# Side-chain changes in a minibinder against salivary cystatin-L

Target, salivary cystatin-L from Ixodes scapularis: TGVFGGYSERANHQANPEFLNLAHYATSTWSAQQPGKTHFDTVAEVVKVETQVVAGTNYRLTLKVAESTCELTSTYNKDTCLPKADAAHRTCTTVVFENLQGDKSVSPFECEAA

Starting binder: MSKKGYRLLEILVFEIGELRIEFRIMENKKGELILEIYNSYVDNPDLEINVADIPAKSIAEIYRMIKRQLKNATEQYEIMVAQAQ

Here is the predicted structure of the unmutated complex.
């Protein structure tokens, strides 16, 4: 679990609202890019946050995600784009890289079957 | 480690517990700047985990990036220490 060699889990990740914000950014951004999608995906739960320091930071997020009520033609809003009532929840892992200049990139989500 | 066409302006080395971070500020003849970052461990400085060459528009931007890297490394070190207790 060395700082430069691997990921370390962030204890009490729910206490830091920036992790939830990052999860919503990653989920909405990635889902909007997927062929055939009509609605944003949203975050049902941030299960785990892990960080790895590189030149910048890799945030490895374990998330429960679900299709939201918000169409891709609208603006994503984490407070109003709630999971659809009958949407299946699925557990996914992604990595968000934030460089030292503050730019973020989102890796493909890898999701378990429901 | 030397980049062709760039000269070394400054080397900064910081130690945070077991962490060693080396910054090299480089400039070419046109005044274009690059920050080089070498991450390693105090006890094994030749074992580099991550090396980056980051273009920058100013010395001020370079110092902001250095400060951010040090903040991130310090926070990660504190996590590691807390988990070891």
């Amino acid at each position: 679990t060395g700082v430069f060699g691997g990921y370390s889990e962030r204890a009490n990740h729910q206490a830091n609202p920036e992790f939830l914000n990052l999860a919503h950014y990653a989920t909405s951004t990635w889902s909007a890019q997927q062929p055939g999608k009509t609605h944003f995906d949203t975050v049902a739960e941030v299960v785990k946050v892990e960080t790895q320091v590189v030149a910048g930071t890799n945030y490895r997020l374990t998330l429960k995600v679900a299709e939201s009520t918000c169409e891709l033609t609208s603006t994503y809003n984490k407070d109003t784009c709630l999971p659809k009532a009958d949407a299946a929840h699925r557990t996914c892992t992604t990595v968000v890289f934030e460089n030292l200049q503050g730019d973020k990139s989102v890796s493909p989500f890898e999701c378990e079957a429901a | 480690m030397s980049k062709k066409g760039y000269r070394l302006l400054e080397i900064l080395v910081f130690e945070i517990g077991e962490l060693r971070i080396e910054f090299r500020i480089m400039e070419n003849k046109k005044g274009e700047l690059i920050l080089e970052i070498y991450n390693s461990y105090v006890d094994n400085p030749d074992l580099e985990i991550n090396v980056a060459d980051i273009p920058a528009k100013s010395i001020a931007e370079i110092y902001r990036m250095i400060k951010r890297q040090l903040k991130n490394a310090t926070e990660q070190y504190e996590i590691m220490v807390a988990q070891a207790q």

All structures and binding outcomes here were computed, not measured.

## Methionine 65 to isoleucine, glutamine 76 to tyrosine

On the binder's helix, Met65 rested against target Leu100 and Gln101. Gln76 touched target Val3, Thr51 and Val53 and hydrogen-bonded to target Ser8 and Thr51. With both changes, predicted binding weakened greatly.

No reliable pose emerged. Tyrosine probably could not reproduce glutamine's hydrogen bonds, though either change could have been responsible. The starting design remained the incumbent, the best design so far.

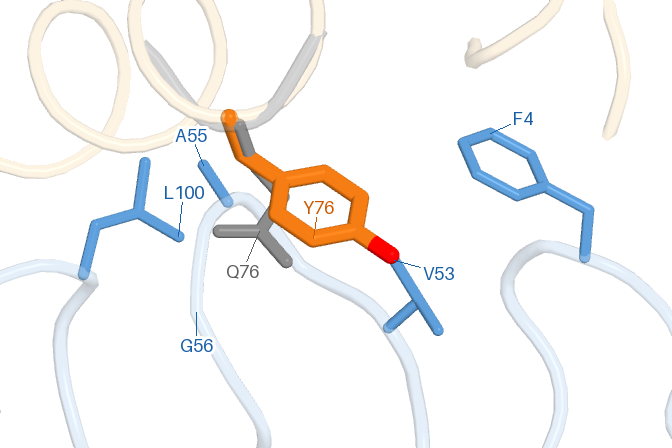
Glutamine 76 to tyrosine (old side chain gray, new orange), with the old binder overlaid on the new pose and target Phe4, Val53 and Leu100 in blue. These views use one predicted model apiece and draw its polar contacts as dashes; a bond that most other predictions lack is treated as absent in the text.

## Tyrosine 41 to serine, asparagine 72 to leucine

Binder Tyr41, on the third strand, grazed target Gly2, Phe4 and Gly5. Helical Asn72 touched target Val53 and hydrogen-bonded to target Thr57. Modeling suggested that this mutant gained affinity.

Leu72 lay against target Val53 and Gly56, Ser41 made no lasting contact, and binder Ile21 left target Phe4. Covering a nonpolar patch may have outweighed the lost hydrogen bond, although neither change was tested alone. The mutant became the incumbent.

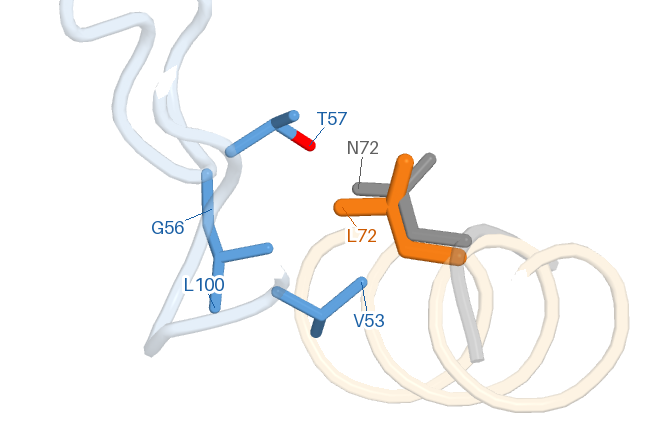
Asparagine 72 to leucine, beside target Val53, Gly56 and Thr57.

## Methionine 65 to tyrosine, glutamine 69 to phenylalanine

Both binder residues touched target Leu100. Met65 also met target Gln101, and Gln69 hydrogen-bonded to the target backbone at Val54 and Gly56. Here the changes sharply lowered predicted binding.

Tyr65 gained a hydrogen bond to target Gln101 as binder Glu61 lost its own. Phe69 still touched target Leu100, but its ring could not form the backbone bonds, plausibly the main cost. The incumbent stood.

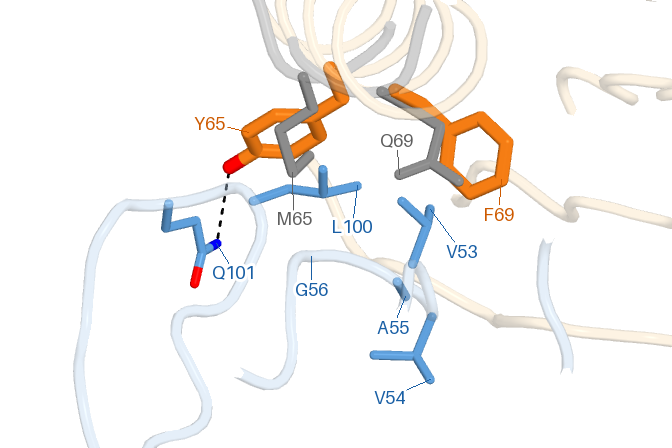
Glutamine 69 to phenylalanine and methionine 65 to tyrosine, with target Val54, Gly56, Leu100 and Gln101.

## Asparagine 39 to glutamine, arginine 68 to alanine, glutamine 69 to valine, glutamine 76 to tyrosine

Binder Asn39 had no stable partner, Arg68 leaned on target Leu100, and the two glutamines hydrogen-bonded to target Val54, Gly56, Ser8 and Thr51. For this mutant, the modeled interface bound far worse.

The binder could not be placed with confidence, perhaps because both glutamine amides were gone. Nothing was carried forward.

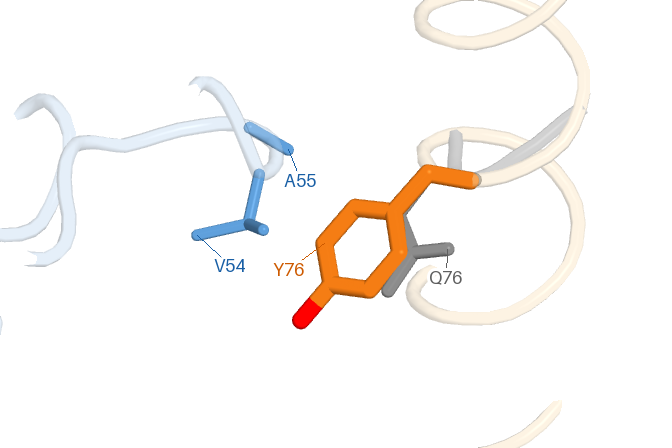
Glutamine 76 to tyrosine, with target Val54 and Ala55 and the old binder overlaid on the new pose.

## Isoleucine 34 to valine, asparagine 44 to glutamate

Neither binder Ile34, on the third strand, nor Asn44, in a loop, consistently touched the target. The changes probably left the binder binding more tightly, according to the prediction.

The new residues made no lasting contact either, so contacts did not explain the gain. This mutant became the incumbent.

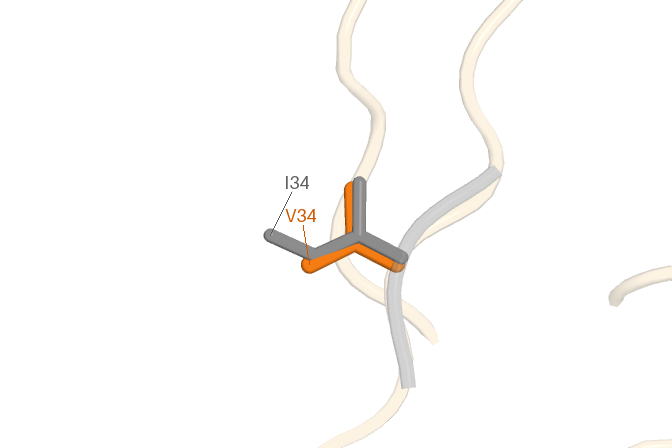
Isoleucine 34 to valine, with no target residue near enough to draw.

## Isoleucine 11 to arginine, isoleucine 16 to valine, proline 55 to lysine, glutamine 83 to asparagine

On the binder's first strand, Ile11 had no regular partner and Ile16 touched target Phe4. Pro55's backbone hydrogen-bonded to target Gln101, and Gln83 to the backbone of target Glu9. With these changes, predicted binding improved slightly.

Those contacts all persisted, and binder Gln76 added packing against target Thr51. The helix may have settled a little better, but no single change could be credited. All four entered the incumbent.

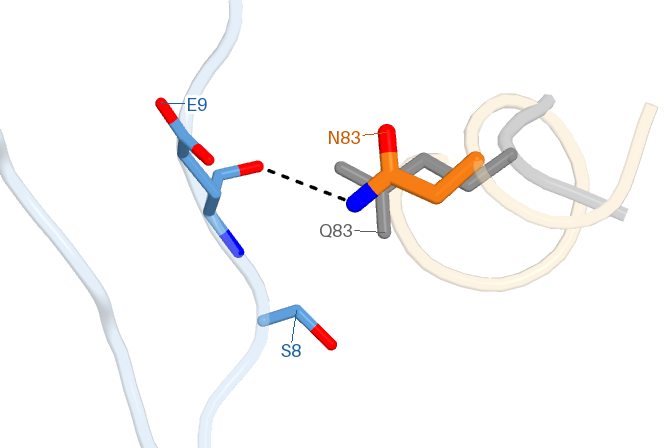
Glutamine 83 to asparagine, near target Ser8 and Glu9.

## Lysine 55 to serine, glutamine 69 to threonine, alanine 73 to tryptophan, asparagine 83 to histidine

Binder Lys55 hydrogen-bonded to target Gln101, Gln69 to target Val54 and Gly56, and Asn83 to target Glu9. Ala73 brushed target Phe4 and Val53. Modeling suggested that the binder lost much of its affinity.

No dependable pose was found. Threonine may have been too short to reach the target backbone, and tryptophan too bulky for alanine's space. The incumbent was kept.

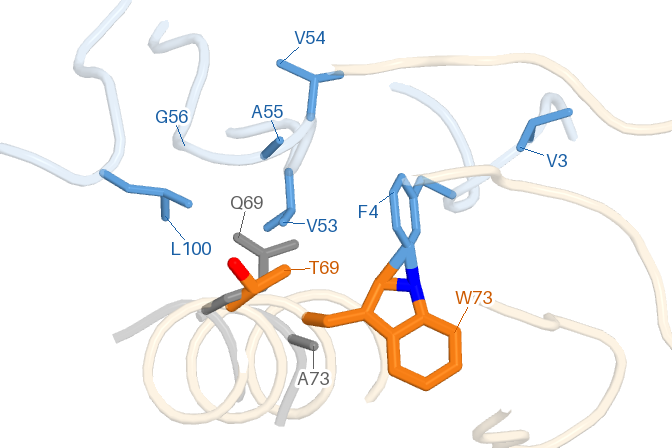
Glutamine 69 to threonine and alanine 73 to tryptophan, with target Phe4, Val53, Val54 and Gly56.

## Asparagine 39 to methionine, leucine 72 to asparagine

Binder Asn39, on the third strand, skimmed target Val3, while Leu72 covered target Val53 and Gly56. Here the changes lowered computed binding.

Asn72 regained its hydrogen bond to target Thr57 but gave up leucine's packing. Met39 reached target Phe4, which binder Val16 and Gln76 left. The result fitted a preference for leucine at 72, though methionine may have contributed. Both changes were dropped.

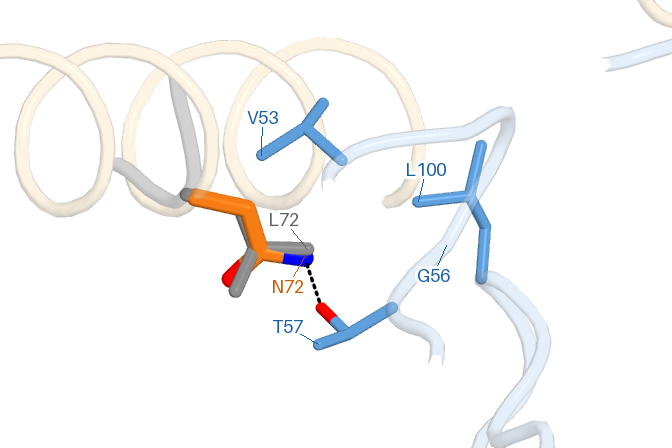
Leucine 72 to asparagine, beside target Val53, Gly56 and Thr57.

## Leucine 72 to histidine, alanine 73 to isoleucine, glutamate 75 to tyrosine, tyrosine 77 to tryptophan

Along the binder's helix, Leu72 met target Val53 and Gly56, Ala73 grazed target Phe4 and Val53, Glu75 had no stable contact, and Tyr77 touched target Phe4. For this mutant, the predicted interface bound far worse.

The binder shifted, with His72 hydrogen-bonding to target Arg10, Glu18 and Tyr59, and Tyr75 to target Arg10. These bonds apparently did not repay contacts lost at target Val3, Phe4 and Gln101. The incumbent stayed.

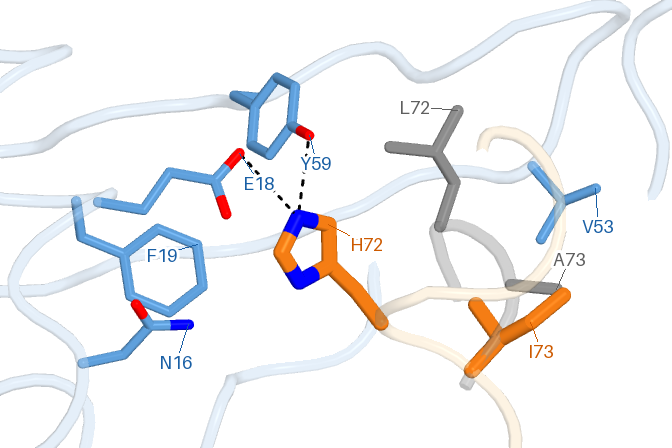
Leucine 72 to histidine and alanine 73 to isoleucine, with target Glu18, Phe19, Val53 and Tyr59 and the old binder overlaid on the new pose.

## Leucine 19 to methionine, glutamate 61 to leucine, glutamine 69 to tryptophan, leucine 72 to threonine

Binder Leu19 touched target Val3 and Phe4, and Leu72 target Val53 and Gly56. Glu61 hydrogen-bonded to target Gln101, and Gln69 to target Val54 and Gly56. The changes were expected to leave the binder binding far less tightly.

Its placement became uncertain, possibly because two hydrogen-bonding groups were replaced along with Leu72. None of the changes was kept.

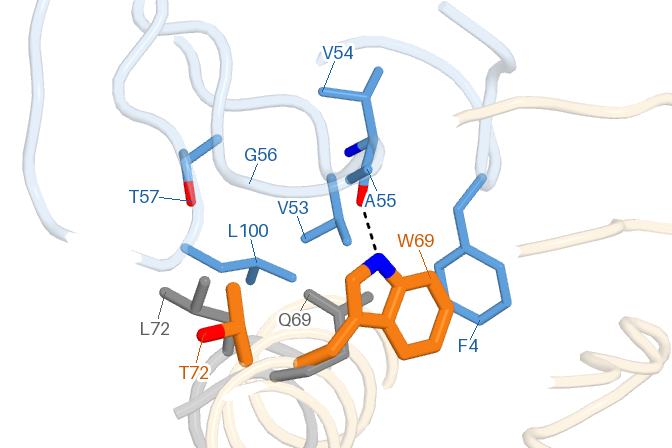
Glutamine 69 to tryptophan and leucine 72 to threonine, with target Val53, Val54, Gly56 and Leu100.

## Arginine 11 to isoleucine, valine 16 to isoleucine, glutamate 48 to glutamine, asparagine 83 to glutamine

Binder Arg11 and loop residue Glu48 lacked lasting contacts. Val16 touched target Phe4, and Asn83 hydrogen-bonded to target Glu9. With these changes, three of them reversions, predicted binding weakened.

Gln83 kept the bond, but Ile16 only grazed target Phe4, binder Tyr77 left that ring, and Gln76 lost its packing against target Thr51. Looser packing may have caused the decline. The incumbent stood.

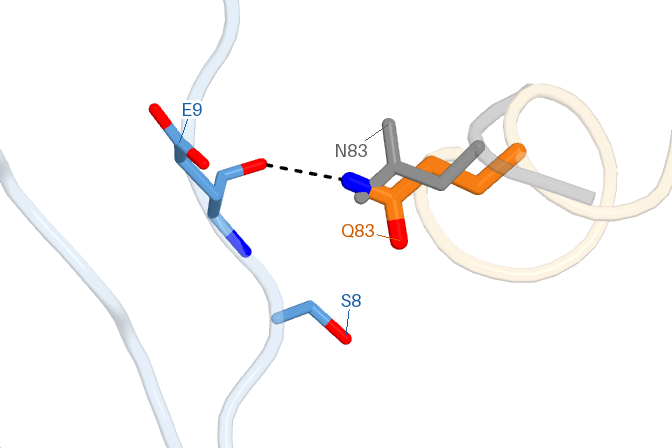
Asparagine 83 to glutamine, near target Ser8 and Glu9.

## Glycine 5 to aspartate, valine 16 to isoleucine, tyrosine 38 to leucine, valine 51 to arginine

Binder Gly5 and Tyr38 had no regular partners, Val16 touched target Phe4, and Val51 brushed target Ala55. Modeling suggested that the binder roughly retained its affinity.

Several contacts with target Val3 and Phe4 faded, but binder Glu18 reached target Phe4, Ile37 met target Ala55, and Asn39 hydrogen-bonded to target Val54. Gains and losses may have canceled. The incumbent was unchanged.

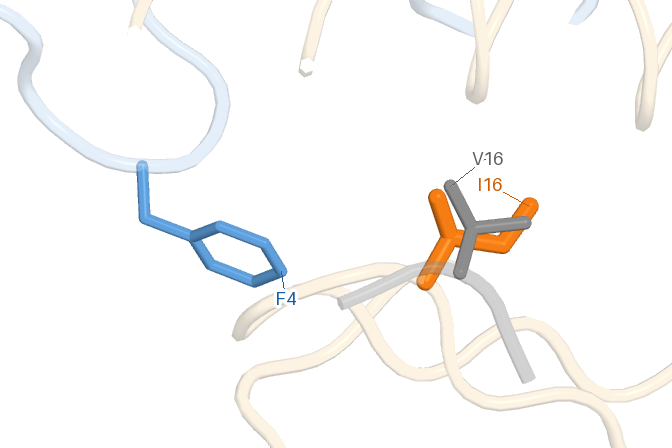
Valine 16 to isoleucine, beside target Phe4.

## Leucine 72 to aspartate, tyrosine 77 to tryptophan

Binder Leu72 lay against target Val53 and Gly56, and Tyr77 against target Phe4. Here the changes lowered predicted binding.

Trp77 touched target Val3 and Phe4, and binder Arg68 gained a salt bridge to target Glu98. However, Asp72 kept only target Val53, and binder Gln69 lost its bond to target Gly56. A charge probably suited this nonpolar patch poorly, though tryptophan's effect was not isolated. Neither change was kept.

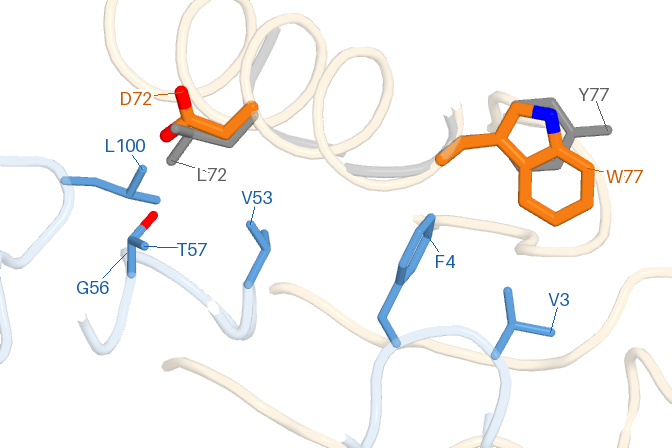
Leucine 72 to aspartate and tyrosine 77 to tryptophan, with target Val3, Phe4, Val53 and Gly56.

## Leucine 19 to tyrosine, methionine 80 to tryptophan

Binder Leu19, on the second strand, touched target Val3 and Phe4, and helical Met80 met the same ring. By prediction, the changes left the binder binding about as tightly.

Tyr19 preserved the packing and hydrogen-bonded to the backbone of target Gly5, while Trp80 only skimmed target Phe4 and Ser8, perhaps an even trade. The incumbent remained.

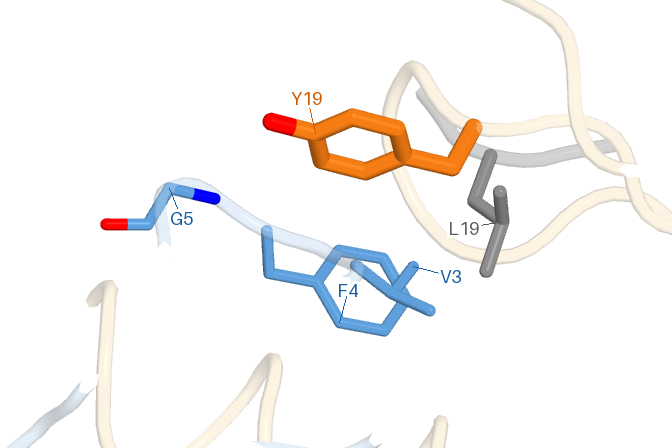
Leucine 19 to tyrosine, with target Val3, Phe4 and Gly5.

## Lysine 55 to glutamine, glutamine 76 to serine

Binder Lys55, on the fourth strand, hydrogen-bonded through its backbone to target Gln101. Gln76 touched target Phe4, Thr51 and Val53 and hydrogen-bonded to target Ser8 and Thr51. For this mutant, the computed interface bound far worse.

Gln55 kept the backbone bond, but Ser76 retained only its contact with target Val53, and binder Val16, Leu19 and Tyr77 left target Phe4. Serine was probably too short to reach glutamine's partners. The incumbent stood.

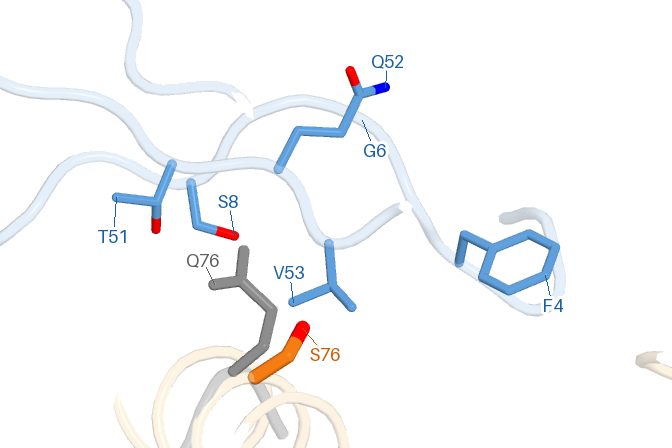
Glutamine 76 to serine, with target Phe4, Ser8, Thr51 and Val53.

## The resulting design and what the predictions favored

The best design was the sixth mutant, which also carried the changes from the second and fifth. It was predicted to bind far better than the start, with a confidently modeled interface.

Final sequence: MSKKGYRLLERLVFEVGELRIEFRIMENKKGELVLEIYNSSVDEPDLEINVADIKAKSIAEIYRMIKRQLKLATEQYEIMVANAQ

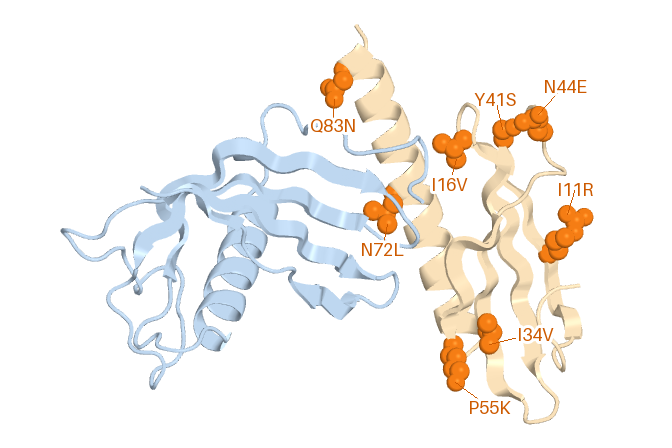
The final complex, with the target pale blue, the binder pale orange and side chains that differ from the start as orange spheres.

The predictions favored a binder helix bearing two long amides: Gln69 for the target backbone at Val54 and Gly56, and Gln76 for target Ser8 and Thr51. Every mutant replacing either fared far worse, although each carried other changes. Between them, they favored nonpolar Leu72 over target Val53 and Gly56.

On one side, binder Val16, Leu19, Tyr77 and Met80 gave target Phe4 hydrophobic surroundings, with aromatics tolerated at 19 and 80. On the other, binder Ile54, Met65 and Arg68 covered target Leu100, while Glu61 and the backbone at 55 hydrogen-bonded to target Gln101. Either amide at binder position 83 reached target Glu9.

The predictions disfavored mutants with aromatic or shorter side chains at binder positions 69 and 76, polar or charged ones at 72, or added bulk at 73 and 77, even when new hydrogen bonds or a salt bridge appeared.